The target is large ribosomal subunit protein bL21 from Nitrospirales.

Target sequence: MTYAIVEAGGKQYRVASGDLLDVDRFAGEKGSTVEWTNVLLYRKEDGPVVGTPVVPDVKVTGTVVYQGRRRSITVFKKKRRKNYIRTKGHRQYFTRVRIDEIVEN

Starting minibinder sequence: GEAERIRVEGFMNRFLDLAQEIVDEAMRNDDLEELRALHQVYETILVEFEAEFGKTAVYHRIERNHKEVHDFLKRKQ

Modelled complex:
């Protein structure tokens, strides 16, 4: 099994070739190429390579396949009164990326 | 400096959150090969983190997570 852990936009993601990944929205049209070089861990079949903090000479490439937004996020409070179940919704924007390849230079 | 240490510790805490998800999945699946890989990752990180920053709270978090994986692997032997 081969995968990487990358940091993008302040969040970390486990990625492997062929994955569809929803990340926090970034600019890019459908079909544009994404490259992530902030690779924290590269898990090769023969063992892991750990970044300090970044694994050098490794990048993850992908393709933007969709720019979208999710329906409301309801913040659930720990209140047991009858009116607590809904506070406020807001929209969450995301970019869907197909992971193409983990590339070693 | 202190600012660099705080940044690295925040980064490490987020990494450890994700690594724990991978460990939990591997434990559910009895994926011992993956658990041995994460065990090695934690050993590497422990040495490097201590050398740079000493035995902070984050170091002890890494140490606890390493021990959890170690103990699981030992039971499966």
């Amino acid at each position: 099994m081969t995968y990487a852990i990358v940091e993008a936009g302040g969040k970390q993601y486990r990625v492997a070739s062929g994955d569809l990944l929803d990340v926090d929205r970034f600019a890019g049209e459908k079909g544009s190429t994404v490259e992530w070089t902030n690779v924290l861990l590269y898990r090769k079949e023969d063992g892991p390579v750990v970044g300090t903090p970044v694994v050098p000479d490794v990048k993850v490439t992908g393709t933007v396949v969709y720019q979208g937004r999710r329906r409301s996020i309801t913040v659930f409070k720990k209140k047991r009164r009858k009116n607590y179940i809904r506070t406020k919704g807001h929209r969450q924007y995301f970019t869907r990326v197909r992971i193409d390849e983990i590339v070693e230079n | 400096g202190e600012a660099e240490r705080i940044r690295v510790e925040g980064f490490m805490n987020r990494f450890l959150d994700l690594a724990q998800e991978i460990v939990d999945e591997a434990m559910r699946n009895d994926d011992l090969e993956e658990l041995r890989a994460l065990h090695q990752v934690y050993e590497t990180i422990l040495v490097e983190f201590e050398a740079e920053f000493g035995k902070t709270a984050v170091y002890h978090r890494i140490e606890r997570n390493h021990k959890e994986v170690h103990d699981f692997l030992k039971r499966k032997q």

All structures and outcomes described here are computed predictions, and none has been measured in an experiment.

## Variant 1: E48N

In the E48N variant, predicted recognition of the target is about equal to that of the starting design. E48, on binder helix 2, only grazes target loop residue T52, and asparagine does the same. The negative charge appears to contribute little here, and the starting design remains the incumbent.

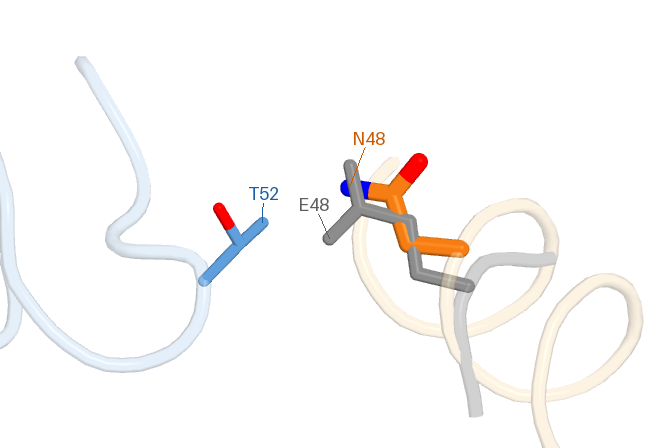
Binder mutation E48N beside target T52, with the old side chain in gray, the new one in orange and the target in blue. These views use one predicted model apiece and draw its polar contacts as dashes; the text follows the consensus of the predictions, so the two can differ.

## Variant 2: F15W and V41Y

All told, the F15W/V41Y variant is predicted to bind far more weakly than the incumbent. F15 on helix 1 normally rests against target strand residues I5, L40 and L41, and V41 on helix 2 against target L41, P48 and V50. The double mutant cannot be placed reliably on the target. The bulkier side chains may overcrowd this hydrophobic surface, although their effects cannot be separated.

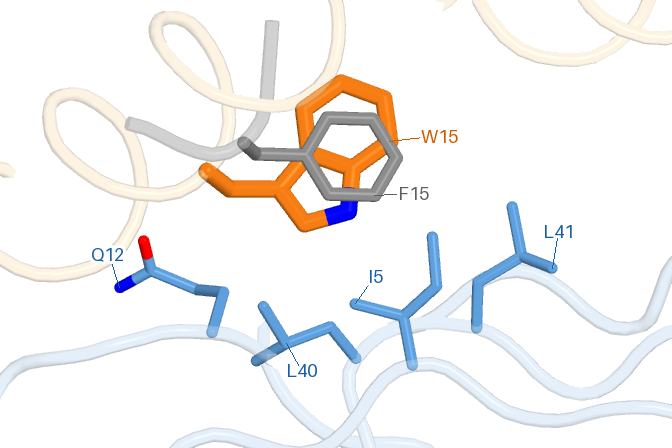
Binder mutation F15W with target I5, Q12, L40 and L41.

## Variant 3: L38F

Introducing L38F is expected to raise binding to the target. Leucine at this helix 2 position makes only glancing contact with target Y3, whereas phenylalanine lies against target L41. The larger ring probably reaches nonpolar surface that leucine leaves uncovered. L38F is carried forward.

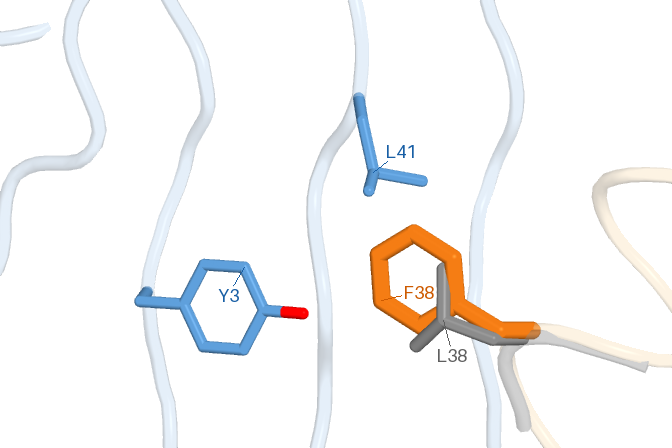
Binder mutation L38F with target Y3 and L41.

## Variant 4: R14Q and A37L

By the model's reckoning, the R14Q/A37L variant is a far weaker binder than the incumbent. Binder R14, on helix 1, brushes target G10 and Q12, and glutamine stays similarly peripheral while also skimming K11. On helix 2, A37 sits against target R43 and P48, but leucine meets V49 instead. Binder Q40 loses target P48, and binder V41 loses both P48 and V50, although binder F11 gains a backbone hydrogen bond to target Q12. The larger leucine may unseat helix 2, but neither mutation is tested alone.

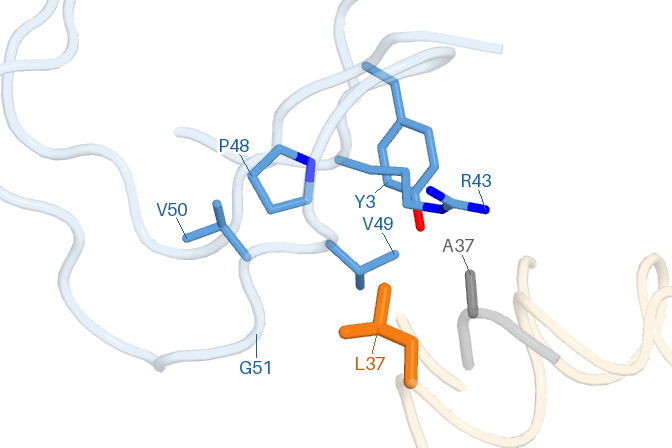
Binder mutation A37L with target Y3, R43, P48, V49, V50 and G51.

## Variant 5: E25L and Q40S

For the binder carrying E25L and Q40S, modelled association is strongly disfavored relative to the incumbent. E25 on helix 1 ordinarily forms a salt bridge with target R14, and Q40 on helix 2 leans on target P48. No dependable binding mode emerges for the variant. Leucine cannot pair with arginine and serine may be too short to reach the proline, so either change could be responsible.

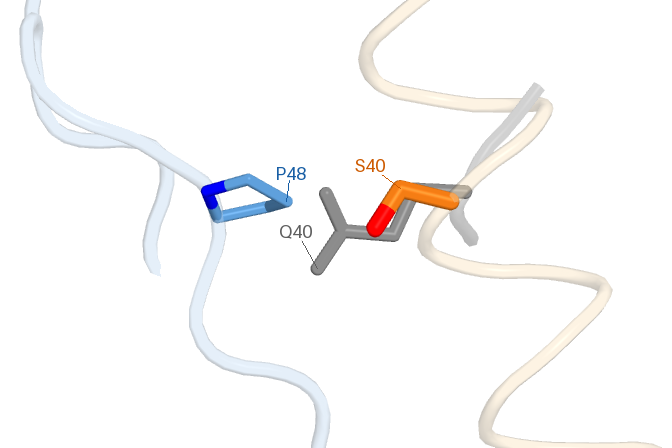
Binder mutation Q40S with target P48.

## Variant 6: E34R

Swapped into the incumbent, E34R severely impairs predicted binding. E34 on helix 2 lies against target Y3, hydrogen-bonds to it and forms a salt bridge with target R43. With arginine in its place, the binder's position becomes uncertain. The charge reversal probably turns attraction to R43 into repulsion.

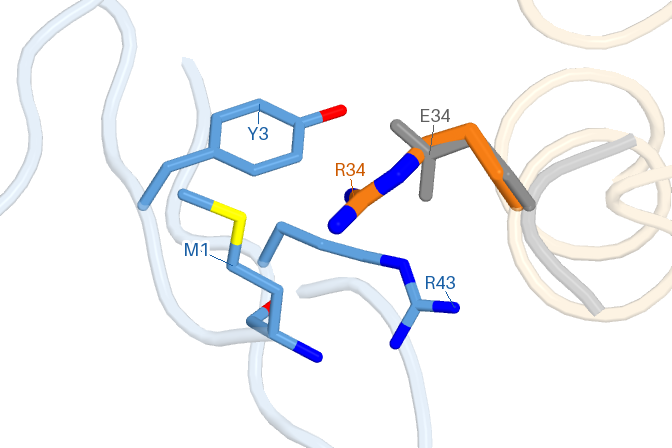
Binder mutation E34R, laid onto the incumbent's pose, with target M1, Y3 and R43.

## Variant 7: F15M

In the F15M variant, computed recognition of the target is far poorer than in the incumbent. Binder F15 covers target I5 and L40 and makes a backbone hydrogen bond to target Q12, whereas the variant yields no well-defined complex. Because methionine is also hydrophobic, the site seems to need the shape and rigidity of the phenyl ring as well.

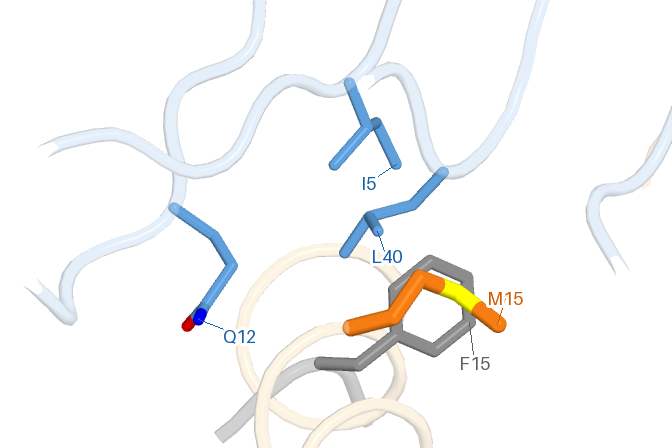
Binder mutation F15M with target I5, Q12 and L40.

## Variant 8: I22T

Overall, the I22T variant is expected to bind much more weakly than the incumbent. I22 on helix 1 nestles against target I5 and R14, and the threonine variant has no reliable placement. Threonine keeps the β-branch but is smaller and carries a hydroxyl, which suggests that nonpolar bulk matters here.

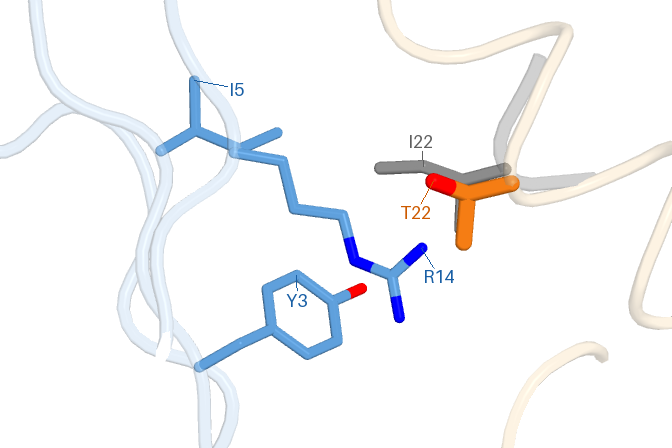
Binder mutation I22T, superimposed on the incumbent's pose, with target Y3, I5 and R14.

## Variant 9: I45L and E48N

Introducing I45L and E48N together is predicted to raise binding. On helix 2, L45 meets target V50 as isoleucine does, while the contact of E48 with target T52 loosens to a light touch with asparagine. Elsewhere, binder F15 gains contact with target L41, so the helices may settle better onto the hydrophobic strands. E48N alone is neutral in the starting design, but I45L is never tested separately, and the gain can be assigned only to the pair. Both mutations join L38F in the incumbent.

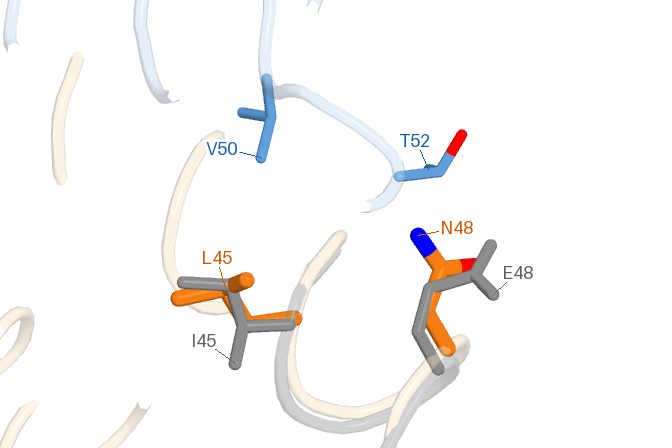
Binder mutations I45L and E48N with target V50 and T52.

## Variant 10: F15N

The model rates the F15N variant a far weaker binder than the incumbent. Binder F15 now spans target I5, L40 and L41 and retains its backbone hydrogen bond to Q12. With asparagine, no trustworthy arrangement is found. A small polar amide is presumably a poor partner for these aliphatic side chains.

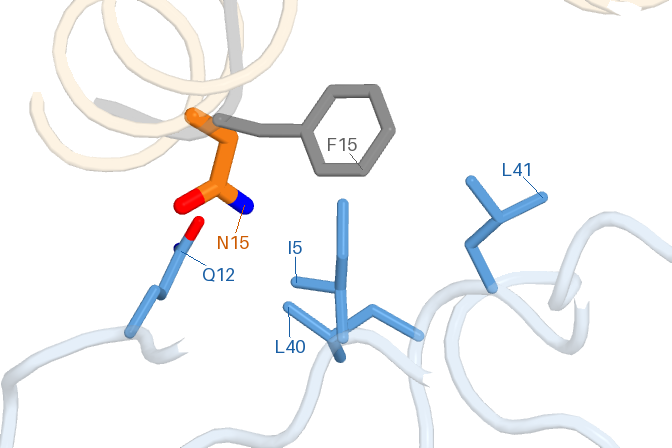
Binder mutation F15N, laid onto the incumbent's pose, with target I5, Q12, L40 and L41.

## Variant 11: F15M and E34M

For the binder carrying F15M and E34M, predicted association is heavily disfavored relative to the incumbent. The mutations remove both the ring that covers target I5, L40 and L41 and the carboxylate that engages target Y3 and R43, and the complex is left poorly defined. F15M alone is already very damaging in variant 7, so this result says little about E34M.

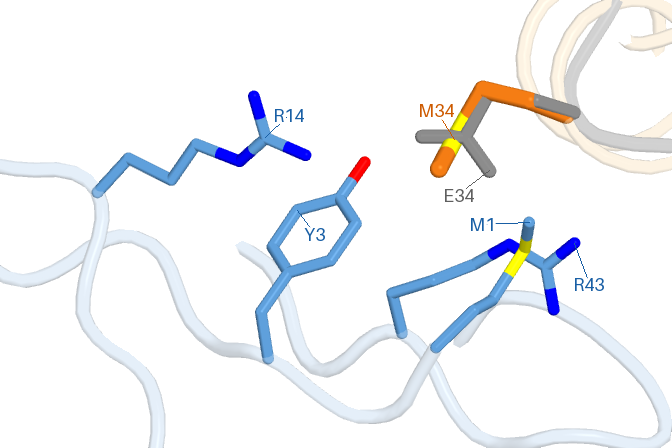
Binder mutation E34M, superimposed on the incumbent's pose, with target M1, Y3, R14 and R43.

## Variant 12: F11I

Placed in the incumbent, F11I greatly boosts computed binding. F11 on helix 1 contacts target E7 and L40 and makes a backbone hydrogen bond to target Q12. Isoleucine keeps L40 and the hydrogen bond but exchanges E7 for target P53. Binder R14 now hydrogen-bonds to the backbone of target G10 and lies along Q12, while binder N48 closes onto target T52. The smaller side chain may let neighboring parts of the binder approach more closely. F11I is carried forward.

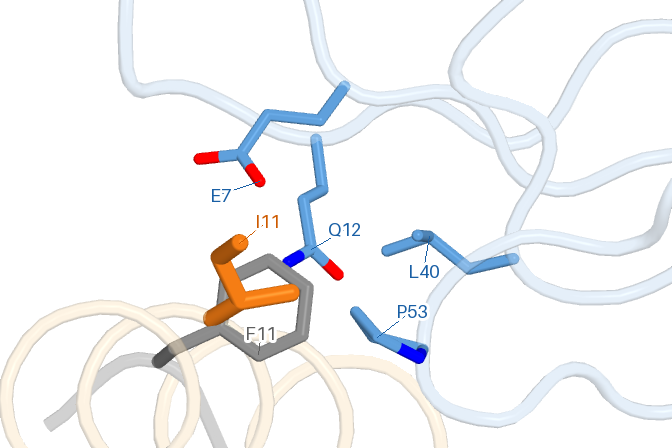
Binder mutation F11I with target E7, Q12, L40 and P53.

## Variant 13: T44I

In the T44I variant, modelled recognition of the target roughly matches that of the incumbent. Either residue at this helix 2 position rests on target V50, and the added hydrophobicity brings no new partner. Threonine appears sufficient and is retained.

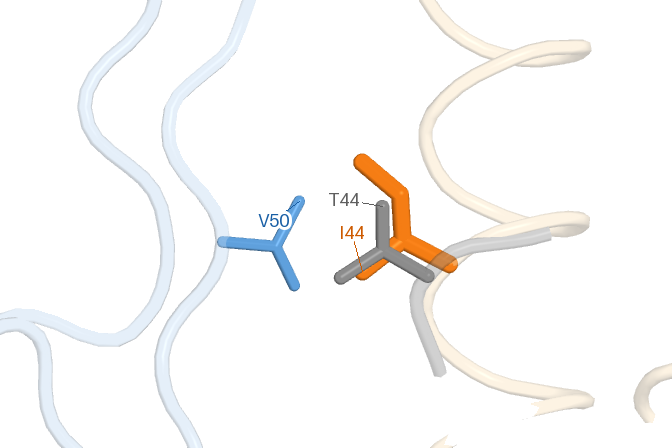
Binder mutation T44I with target V50.

## Variant 14: F15P

All told, the F15P variant is computed to bind far more weakly than the incumbent. Proline gives up the contacts of F15 with target I5, L40, L41 and Q12, and the binder shifts so that P15 meets target loop residues G51 and P53. New contacts form between binder M12, I22 and F38 and target T52, L41 and P48, respectively. However, binder I11 loses target L40 and its hydrogen bond to Q12, and binder R14 loses its bond to target G10. Proline lacks both an aromatic ring and a backbone NH, so it may distort helix 1 as well as vacate the hydrophobic site.

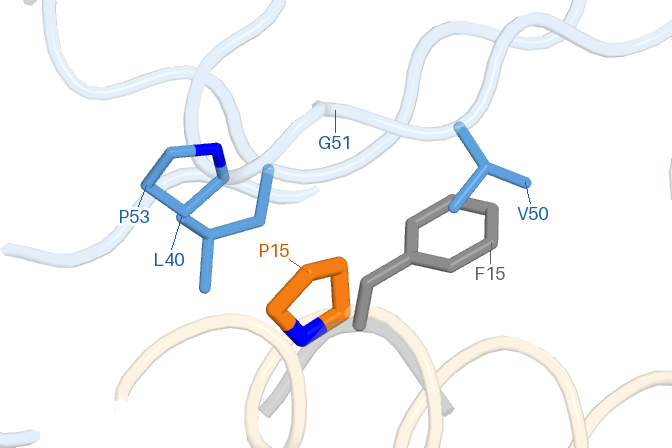
Binder mutation F15P, with the old binder laid onto the new pose, beside target L40, V50, G51 and P53.

## Variant 15: L18I and I22E

Introducing L18I and I22E is expected to lower binding sharply. On helix 1 of the incumbent, L18 fits against target I5, Q12 and Y13, and I22 against target R14. The variant cannot be positioned with any certainty. Glutamate might in principle pair with that arginine, but the outcome, like that of I22T, is consistent with a need for a nonpolar residue. The altered branching at position 18 could also be responsible.

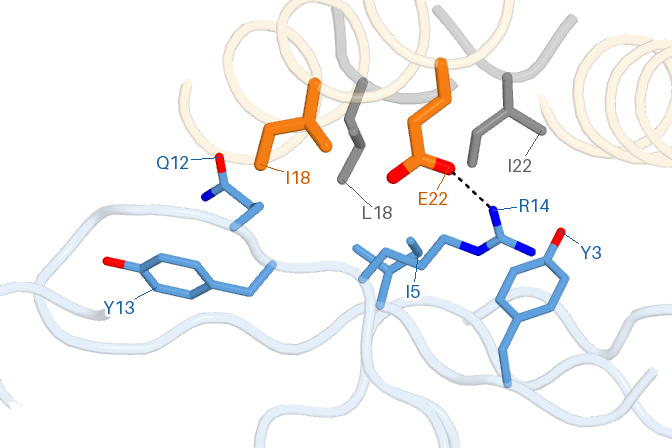
Binder mutations L18I and I22E with target Y3, I5, Q12, Y13 and R14.

## Variant 16: E34K and A37F

By the model's reckoning, the E34K/A37F variant is a much weaker binder than the incumbent. Binder E34 normally engages target Y3 and R43, with binder A37 tucked against R43 and P48, and the variant has no convincing bound orientation. Lysine may repel R43, as proposed for E34R, and phenylalanine may be too large for the alanine site. Their individual contributions are unresolved.

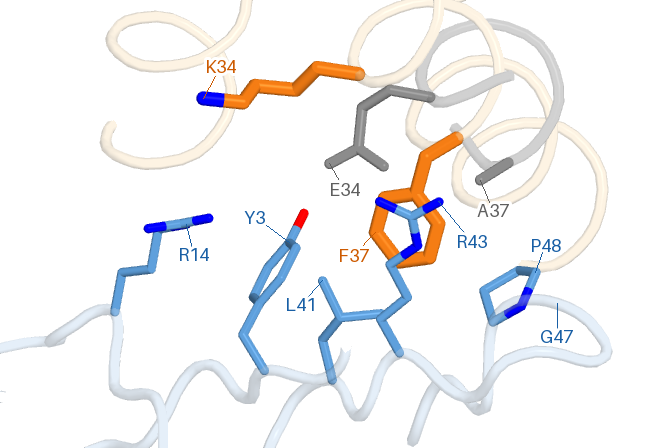
Binder mutations E34K and A37F with target Y3, R14, L41, R43, G47 and P48.

## Final design and interface preferences

The best design carries F11I, L38F, I45L and E48N. It is predicted to bind far better than the starting design, and its interface is modelled with confidence.

Final sequence: GEAERIRVEGIMNRFLDLAQEIVDEAMRNDDLEELRAFHQVYETLLVNFEAEFGKTAVYHRIERNHKEVHDFLKRKQ

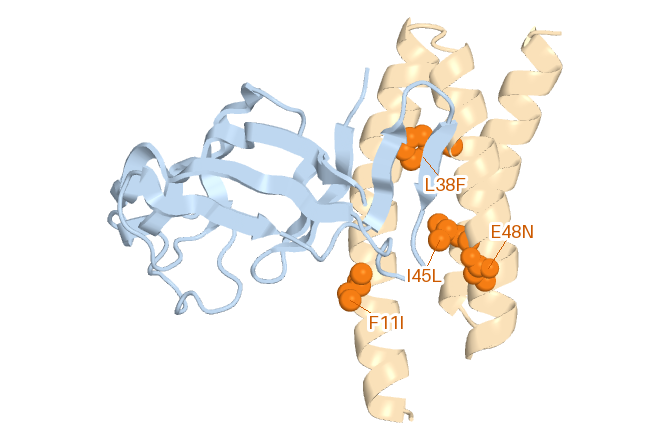
The whole final complex, with the target in pale blue, the binder in pale orange and side chains that differ from the start as orange spheres.

The predictions favor a binder whose two interface helices cover target I5, L40, L41, P48, V50 and P53 with closely fitted, mostly nonpolar side chains. On helix 1, they favor phenylalanine at position 15 and isoleucine over phenylalanine at 11, with L18 and I22 continuing the hydrophobic face. On helix 2, they favor phenylalanine over leucine at 38, and the L45/N48 combination near target V50 and T52. Binder A37, Q40 and V41 surround target P48, although they are varied only alongside other mutations. Position 44 accepts either threonine or isoleucine.

Complementary charges flank this surface in the final model: binder E25 pairs with target R14, binder E34 with target R43, and binder R14 with target E7. The predictions most clearly disfavor methionine, asparagine or proline at binder position 15, threonine at 22 and a positive charge at 34. On the weaker evidence of double mutants, they also favor keeping the acid at 25 and avoiding added bulk at 37 and 41.